Mutations in an antibody Fv designed against a HesB/IscA family protein

The target was a HesB/IscA family protein from an unclassified Rhodoblastus.

Target sequence: MSELVAEQVVATERALKRVAEVLRDEAPGSFLRISVNGGGCSGFQYAFDIVPAAEEGDIILGDSESRLALDPVSLDYIKGAQIDFVDDLMGSSFRIENPNATASCGCGTSFAV

Starting Fv, numbered sequentially along each chain: VH: QVQLQQSGAELVRPGTSVKISCKASGYTFTKLWMGWVKQRPGHGLEWIGDISPKSGETNYNEKFKGKATLTADTSSSTAYMQLSSLTSEDSAVYFCATEYRLAEYWGQGTTLTVSS VL: DIQMTQSSSSFSVSLGDRTTITCKASEDIKKFVAWFQQKPGNAPRLLISGAKYLQTGVPSRFSGSGSGKDYTLSITSLQTEDVATYYCQQFIILPLTFGGGTKLEIK

Here is the predicted structure of the unmutated complex.
């Protein structure tokens, strides 16, 4: 289990469903692109951008309706992670479950797009 | 090996209809929208429309509404385009192609000749 | 509908030279543009999407640039296999629309 998770990044069905919802009102063929930037409570923040194309080397998740791209530079920080979407009474946001994280902060772990 | 295999050339008379097929293999047919493109000799490319094989949802270029009808059969992994009320302006090469921003595959083209 | 205009219908260019092909949109398309190559008897082939992102297997002598309404495809060190017709296509809004095409020929 941990070896498989450590070797790839996966997106849950509910994350892909949300990607499709976000992209439905955007230009045809848009991607939601995820990258990792410095900053935030734990020293890293996830950024979500709508872009007209995946970049060379991006990791592609999903299908024609749920076009999700992951920045390969960011892969080293989140290898083995699961990309999920949480929608509860407190709000909704994309959530990255990173098994390699040594610390986390409740304030900066995920953001809605 | 991904392949989009289109049906063969057609020679037809004006006022008739034709149905061009595009059979997909080597990938999950429902993952990609299928588009259709018209190319007349010496002219550029025109986008006709596309279809989701998963849901059956379609988008049409307004120029082709009433002319083209797009369908997909997931059991045979085949997309279809029917062209109705044919005129000489419909004489062209027609291509099927998948959603290129995710994965680009093209059919070989189907030549349609409408002649009285 | 967004009109895509390729003002030159053909170029004659020397082998090894640099050439550019231009495409102008009738509205700001925010880099939602693709470039296709087509040789006679073949389907089009995607070279560049998103104005500048080179597709897998496309030689690095191809590049794209532009913003707003104005976009270019550049070919450095032109090769004989680059003789083809080149089309731009906008994909910011349906219907998808192509430019009229630019044919490259070798002198």
């Amino acid at each position: 289990m941990s070896e498989l998770v450590a070797e790839q990044v996966v997106a849950t069905e509910r994350a892909l469903k949300r990607v499709a919802e976000v992209l439905r009102d955007e230009a045809p063929g848009s991607f939601l692109r995820i990258s990792v930037n410095g900053g935030g409570c734990s020293g890293f923040q996830y950024a979500f951008d709508i872009v007209p194309a995946a970049e060379e080397g991006d990791i592609i998740l999903g299908d024609s309706e749920s076009r999700l791209a992951l920045d390969p530079v960011s892969l080293d920080y989140i290898k083995g992670a699961q990309i999920d979407f949480v929608d509860d009474l407190m709000g909704s946001s994309f959530r990255i479950e990173n098994p390699n994280a040594t610390a986390s902060c409740g304030c900066g772990t995920s953001f809605a797009v | 090996q991904v392949q989009l295999q289109q049906s063969g050339a057609e020679l037809v008379r004006p006022g008739t209809s034709v149905k061009i097929s595009c059979k997909a293999s080597g990938y999950t047919f429902t993952k990609l929208w299928m588009g259709w493109v018209k190319q007349r000799p010496g002219h550029g490319l025109e986008w006709i429309g596309d279809i989701s094989p998963k849901s059956g949802e379609t988008n049409y270029n307004e120029k082709f509404k009433g002319k083209a009808t797009l369908t997909a059969d997931t059991s045979s992994s085949t997309a279809y385009m029917q062209l109705s009320s044919l005129t000489s302006e419909d004489s062209a090469v027609y291509f099927c192609a998948t959603e290129y921003r995710l994965a680009e595959y093209w059919g070989q083209g189907t030549t349609l000749t409408v002649s009285s | 509908d967004i009109q895509m205009t390729q003002s030159s219908s053909s170029f004659s260019v020397s082998l090894g030279d640099r050439t550019t092909i231009t495409c102008k949109a009738s509205e700001d398309i925010k880099k939602f543009v693709a470039w296709f190559q087509q040789k006679p008897g073949n389907a089009p082939r995607l070279l560049i999407s998103g104005a500048k992102y080179l597709q897998t297997g496309v030689p690095s002598r191809f590049s794209g640039s532009g913003s707003g309404k104005d976009y270019t495809l550049s070919i450095t060190s032109l090769q004989t296999e680059d003789v083809a017709t080149y089309y731009c296509q906008q994909f910011i809004i349906l219907p998808l629309t192509f430019g009229g095409g630019t044919k490259l020929e070798i002198k």

None of these antibodies was made or assayed, and all structures and binding effects are predictions.

The first variant combined heavy-chain Leu32Asp and Ser52Phe with light-chain Ser49Asp. Ser52 had hydrogen-bonded to target Glu65, while Leu32 grazed target Ser64 and Ser49 grazed target Pro52 and Ala53. The variant was a far poorer predicted binder, so the starting design remained the template. It could not be placed reliably, perhaps because two added carboxylates faced an acidic surface.

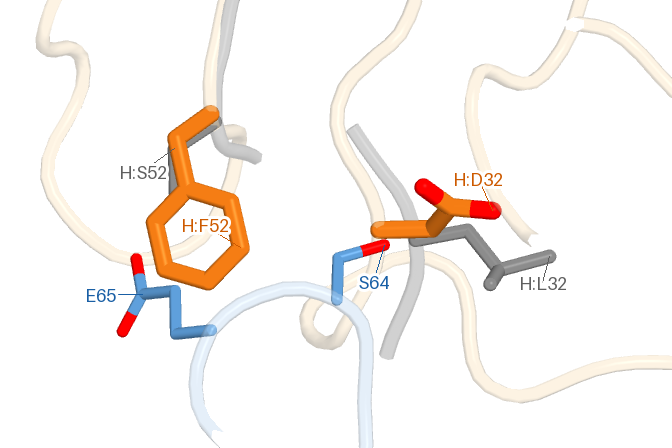
Heavy-chain Ser52Phe and Leu32Asp overlaid on the template's pose, with old side chains gray, new ones orange, and target Ser64 and Glu65 blue. Here and below, any dashes link polar atoms that lie close in one sampled model; the text follows the consensus of the predictions, so the two can differ.

Light-chain Phe91Tyr added a hydroxyl to a CDR-L3 ring that had only brushed target Ala27, Pro28 and Pro52. The mutation was predicted to improve binding greatly and entered the template. Tyr91 rested against target Gly29 and hydrogen-bonded to the backbone of target Pro52, which probably anchored a previously loose ring.

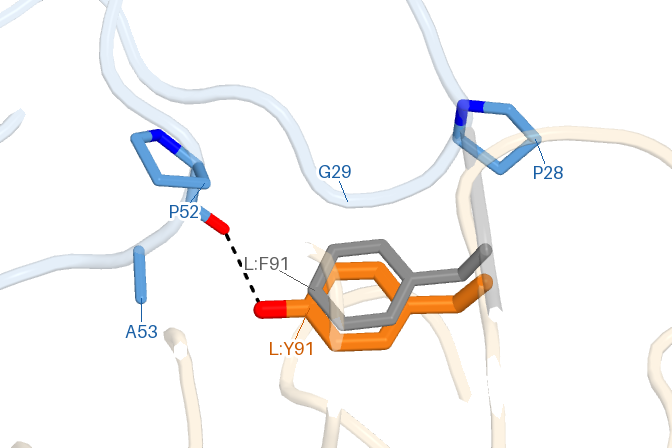
Light-chain Phe91Tyr with target Pro28, Gly29, Pro52 and Ala53.

Heavy-chain Tyr100Phe removed the hydroxyl from a CDR-H3 ring lying against target Pro28. This was predicted to impair binding. Phe100 kept that contact, so the contacts did not explain the loss.

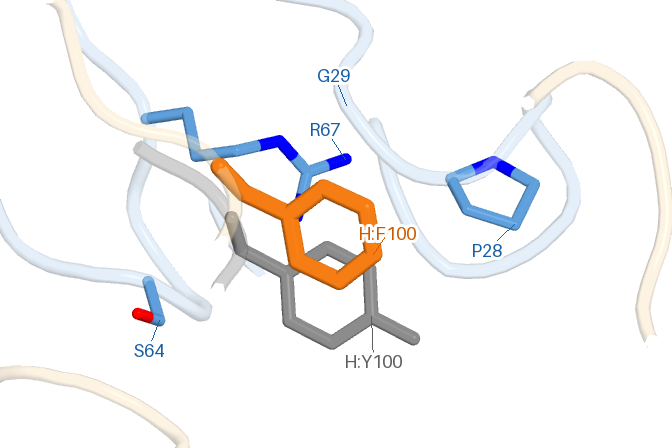
Heavy-chain Tyr100Phe with target Pro28, Gly29, Ser64 and Arg67.

Light-chain Lys31Phe, Leu54His and Ile93Met replaced residues in marginal contact with target Pro52, Glu56 and Pro28, respectively. The variant was a better predicted binder and became the template. The new side chains were equally peripheral, leaving both the cause and the responsible mutation unclear.

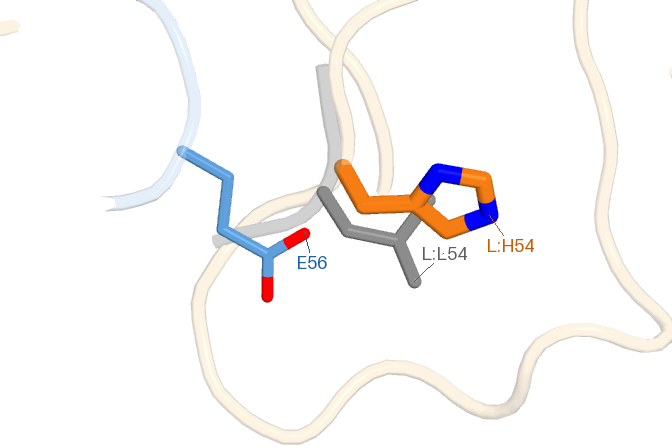
Light-chain Leu54His with target Glu56.

Heavy-chain Leu102Phe enlarged a CDR-H3 residue nestled among target Phe31, Ile60, Asp63, Ser64 and Arg67. It was predicted to impair binding severely. Phe102 only grazed target Phe31, and heavy-chain Trp33 lost its packing against target Glu65. The rigid ring probably fitted this site less well than the smaller, branched leucine.

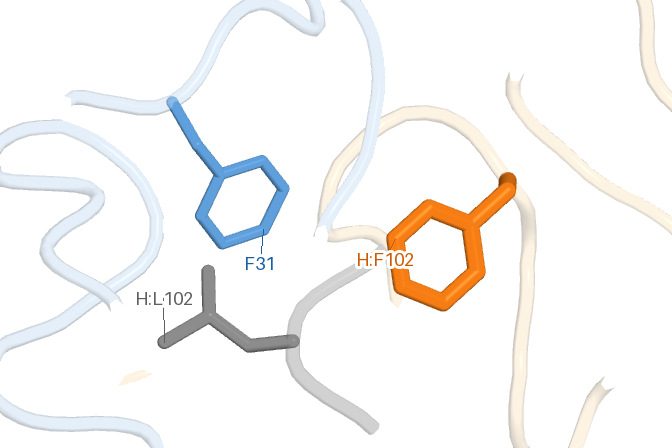
Heavy-chain Leu102Phe near target Phe31, with the template overlaid on the variant's pose.

Heavy-chain Leu32Ile, Ser52Arg and Tyr100Leu were introduced together. Leu32 and Ser52 had lightly touched target Ser64 and Glu65, respectively, and Tyr100 in this template lay against target Pro28, Gly29 and Ser64. The result was a poorer predicted binder. Ile32 stayed peripheral, Arg52 formed a salt bridge with target Glu65, and heavy-chain Arg101 gained a hydrogen bond to the backbone of target Asp58. Leu100 contacted target Phe31 and Asp63 instead of the tyrosine's partners, a change that may have outweighed the polar gains.

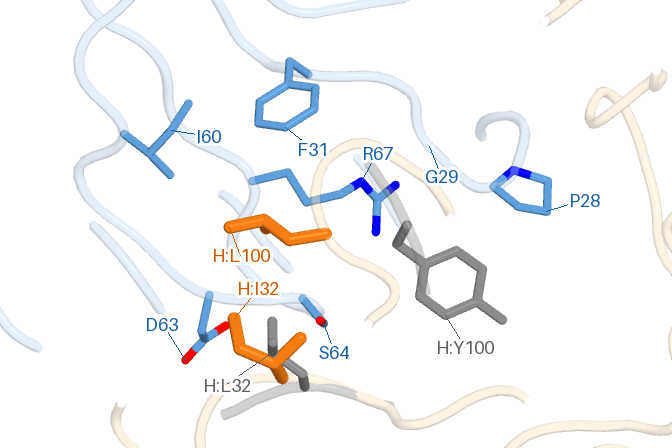
Heavy-chain Tyr100Leu and Leu32Ile with target Pro28, Gly29, Phe31, Asp63 and Ser64.

Heavy-chain Tyr100Asp put a short acid in place of the ring covering target Pro28, Gly29 and Ser64. Binding was predicted to be greatly impaired. Asp100 made only faint contact with target Phe31 and Ser64, suggesting that lost packing, and possibly charge repulsion, lay behind the decline.

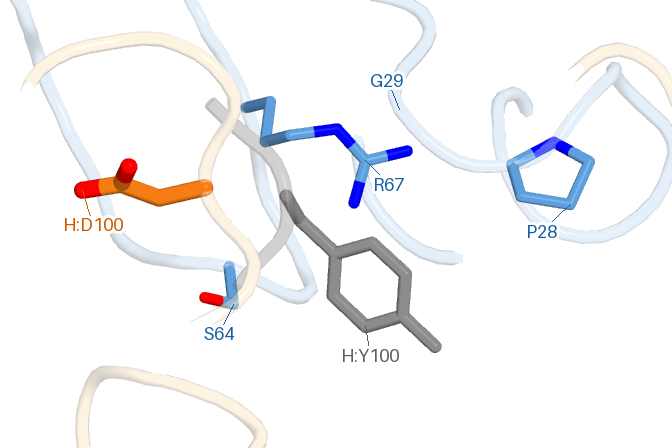
Heavy-chain Tyr100Asp with target Pro28, Gly29, Ser64 and Arg67.

Another variant carried light-chain Phe32Ile, Tyr53Arg and Gln55Asp. Phe32 in CDR-L1 had covered target Ala27, Ser30 and Pro52, while in CDR-L2 Tyr53 leaned on target Glu55 and Gln55 skimmed target Glu56. It was a much poorer predicted binder. No dependable binding geometry emerged, possibly because two aromatic contacts were removed and an acid was placed near the target's glutamates.

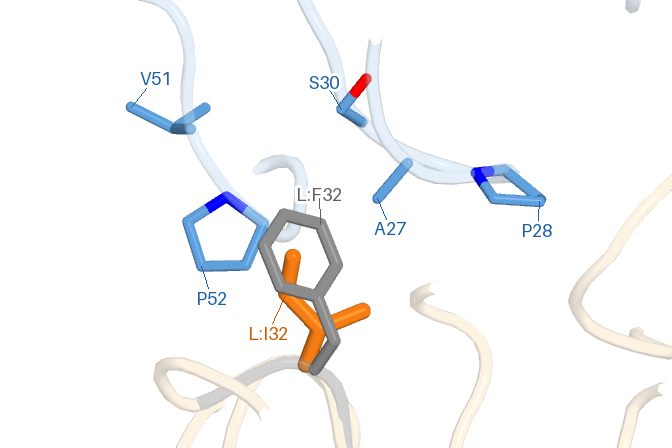
Light-chain Phe32Ile overlaid on the template's pose, near target Ala27, Ser30 and Pro52.

Light-chain Phe31Lys, His54Leu and Tyr91Phe restored three starting residues. The first two positions had brushed target Pro52 and Glu56, and Tyr91 had contacted target Gly29 and bonded to the Pro52 backbone. These reversions were predicted to impair binding strongly. Phe91 lay against target Gly29 and Pro52 without the hydrogen bond, while the other contacts stayed marginal. Given the effect of Phe91Tyr alone, the missing hydroxyl was the likeliest cause.

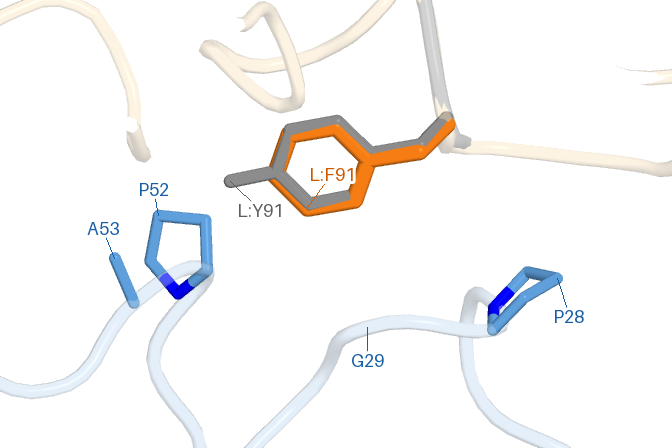
Light-chain Tyr91Phe with target Pro28, Gly29, Pro52 and Ala53.

Light-chain Ser49Phe altered a framework residue that just reached target Ala53. This single mutation gave a far poorer predicted binder. The complex could not be modelled with confidence, and a bulky ring here may have disturbed how the Fv sat on the target.

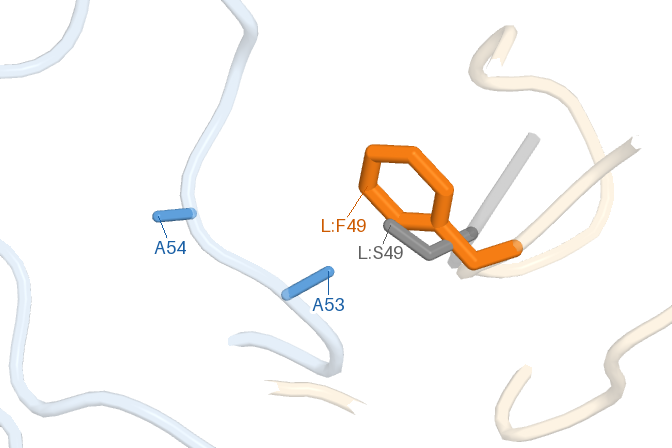
Light-chain Ser49Phe with target Ala53 and Ala54.

Heavy-chain Glu99Ser was combined with light-chain Ser49Tyr and Thr56Lys. The Glu99 backbone had hydrogen-bonded to target Ser64, while Ser49 and Thr56 grazed target Ala53 and Glu56, respectively. The combination was predicted to impair binding greatly. Tyr49 met target Ala53 and bonded to the backbones of target Ala54 and Glu56, and heavy-chain Tyr100 gained contact with target Phe31 and Arg67. However, Ser99 held no stable contact, and heavy-chain Trp33 lost its hydrogen bond to target Glu65. The weakened hold on that target loop may have cost more than the new contacts supplied.

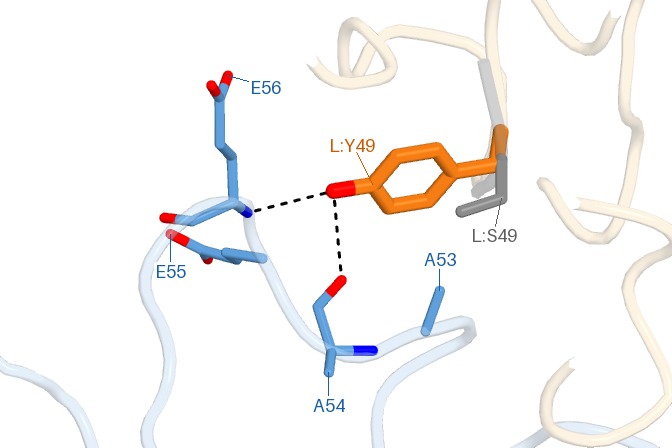
Light-chain Ser49Tyr with target Ala53, Ala54, Glu55 and Glu56.

Heavy-chain Arg101Gln, at a residue resting on target Phe31, accompanied light-chain Phe31Pro and Phe32Leu. Light-chain Phe31 had skimmed target Pro52, and its neighbour had covered target Ala27, Ser30 and Pro52. A much poorer predicted binder resulted. Gln101 moved to target Gly29, Pro31 had no lasting contact, and Leu32 no longer reached target Ser30. Light-chain Tyr53 gained target Ala53, but light-chain Leu94 lost target Pro28. Reduced packing on the target's Ala27–Ser30 loop plausibly contributed.

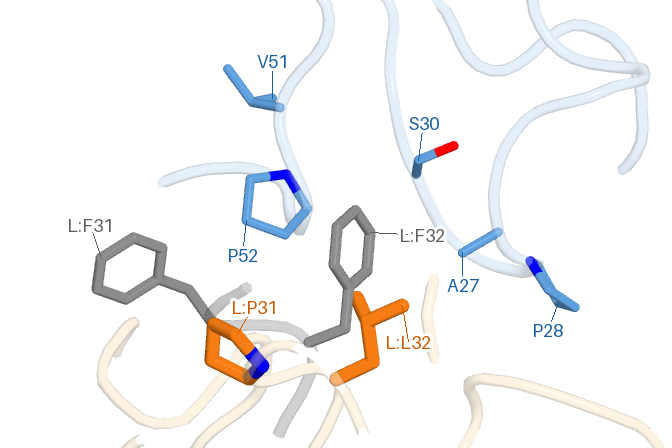
Light-chain Phe32Leu and Phe31Pro with target Ala27, Pro28, Ser30 and Pro52.

Heavy-chain Arg101Lys and light-chain Ile92Ser and Leu94Gly shortened side chains that had pressed against target Phe31, Ala27 and Pro28, respectively. Together they were predicted to impair binding. Lys101 contacted target Phe31 and Ile60, and light-chain Tyr91 gained target Pro28, but Ser92 scarcely reached target Ala27 and Gly94 made no persistent contact. Loss of hydrophobic surface from CDR-L3 was a likely reason.

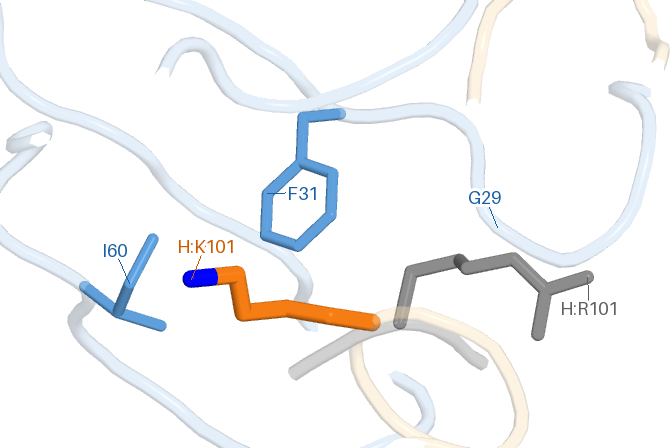
Heavy-chain Arg101Lys with target Gly29, Phe31 and Ile60.

Light-chain Phe32Leu, Tyr53Phe and Tyr91Trp changed the rings lying on target Ala27, Ser30 and Pro52, on target Glu55, and on target Gly29, respectively. This variant was a far poorer predicted binder. Its placement was too uncertain to assign contacts, although tryptophan lacks the hydroxyl that had bonded to target Pro52 and may also have been too large.

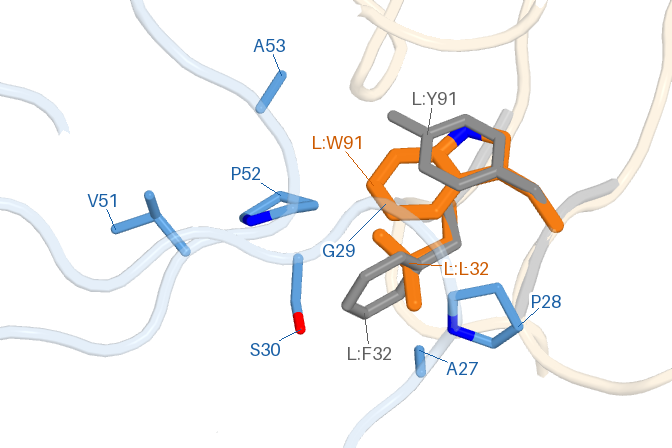
Light-chain Tyr91Trp and Phe32Leu overlaid on the template's pose, near target Ala27, Gly29, Ser30 and Pro52.

Heavy-chain Leu102Phe was joined by light-chain Tyr53Asn and Tyr91Phe. Leu102 had filled the site around target Phe31 and Ile60, Tyr53 had met target Glu55, and Tyr91 had engaged target Gly29 and Pro52. The set was predicted to impair binding. Phe102 kept target Phe31 and Ile60 but lost Asp63, Ser64 and Arg67, Asn53 shifted to target Ala53, and Phe91 kept only target Gly29. Lost packing and the missing hydrogen bond probably both mattered, though why the penalty was milder than for Leu102Phe alone remained uncertain.

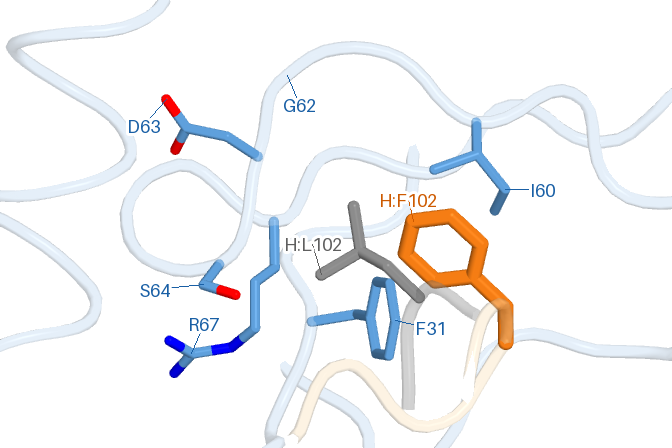
Heavy-chain Leu102Phe with target Phe31, Ile60, Asp63, Ser64 and Arg67.

Heavy-chain Arg101Val came with light-chain Phe32Met and Tyr53Asn. Arg101 had rested on target Phe31, Phe32 on target Ala27, Ser30 and Pro52, and Tyr53 on target Glu55. The mutations were predicted to impair binding severely. No reliable complex was obtained, which was consistent with a role for the two light-chain rings but isolated neither.

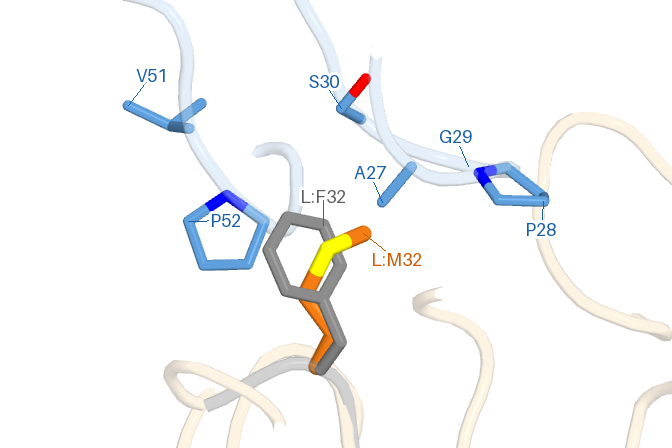
Light-chain Phe32Met overlaid on the template's pose, near target Ala27, Ser30 and Pro52.

The best design carried light-chain Lys31Phe, Leu54His, Phe91Tyr and Ile93Met with an unchanged heavy chain. It was a far better predicted binder than the starting Fv, and its interface was modelled with moderate confidence.

Final sequence: VH: QVQLQQSGAELVRPGTSVKISCKASGYTFTKLWMGWVKQRPGHGLEWIGDISPKSGETNYNEKFKGKATLTADTSSSTAYMQLSSLTSEDSAVYFCATEYRLAEYWGQGTTLTVSS VL: DIQMTQSSSSFSVSLGDRTTITCKASEDIKFFVAWFQQKPGNAPRLLISGAKYHQTGVPSRFSGSGSGKDYTLSITSLQTEDVATYYCQQYIMLPLTFGGGTKLEIK

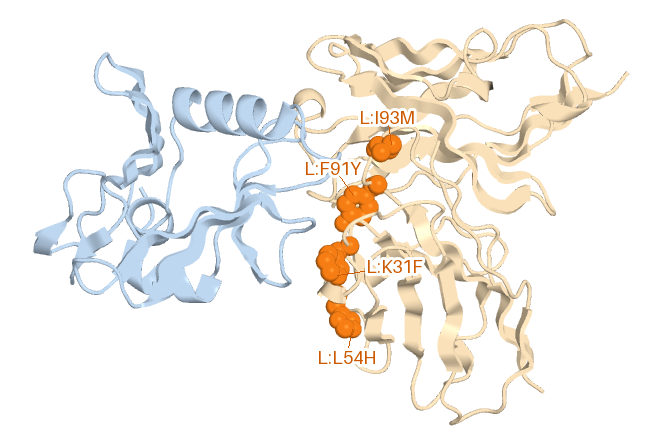
The final complex, with the target pale blue, the Fv pale orange and the mutated side chains as orange spheres.

The predictions most clearly favored tyrosine at light-chain 91, bonded to the backbone of target Pro52, tyrosine at heavy-chain 100 over target Pro28 and Gly29, and leucine at heavy-chain 102 beside target Phe31 and Ile60. Evidence from combined mutations also favored keeping aromatic light-chain Phe32 and Tyr53, hydrophobic light-chain Ile92 and Leu94, and the hydrogen bonds from heavy-chain Trp33 and Glu99 to the target's Ser64–Glu65 segment. The predictions disfavored phenylalanine at heavy-chain 102, bulky rings at light-chain 49 and, more tentatively, added aspartates facing this acidic surface. New polar contacts did not compensate in variants that gave up established ones.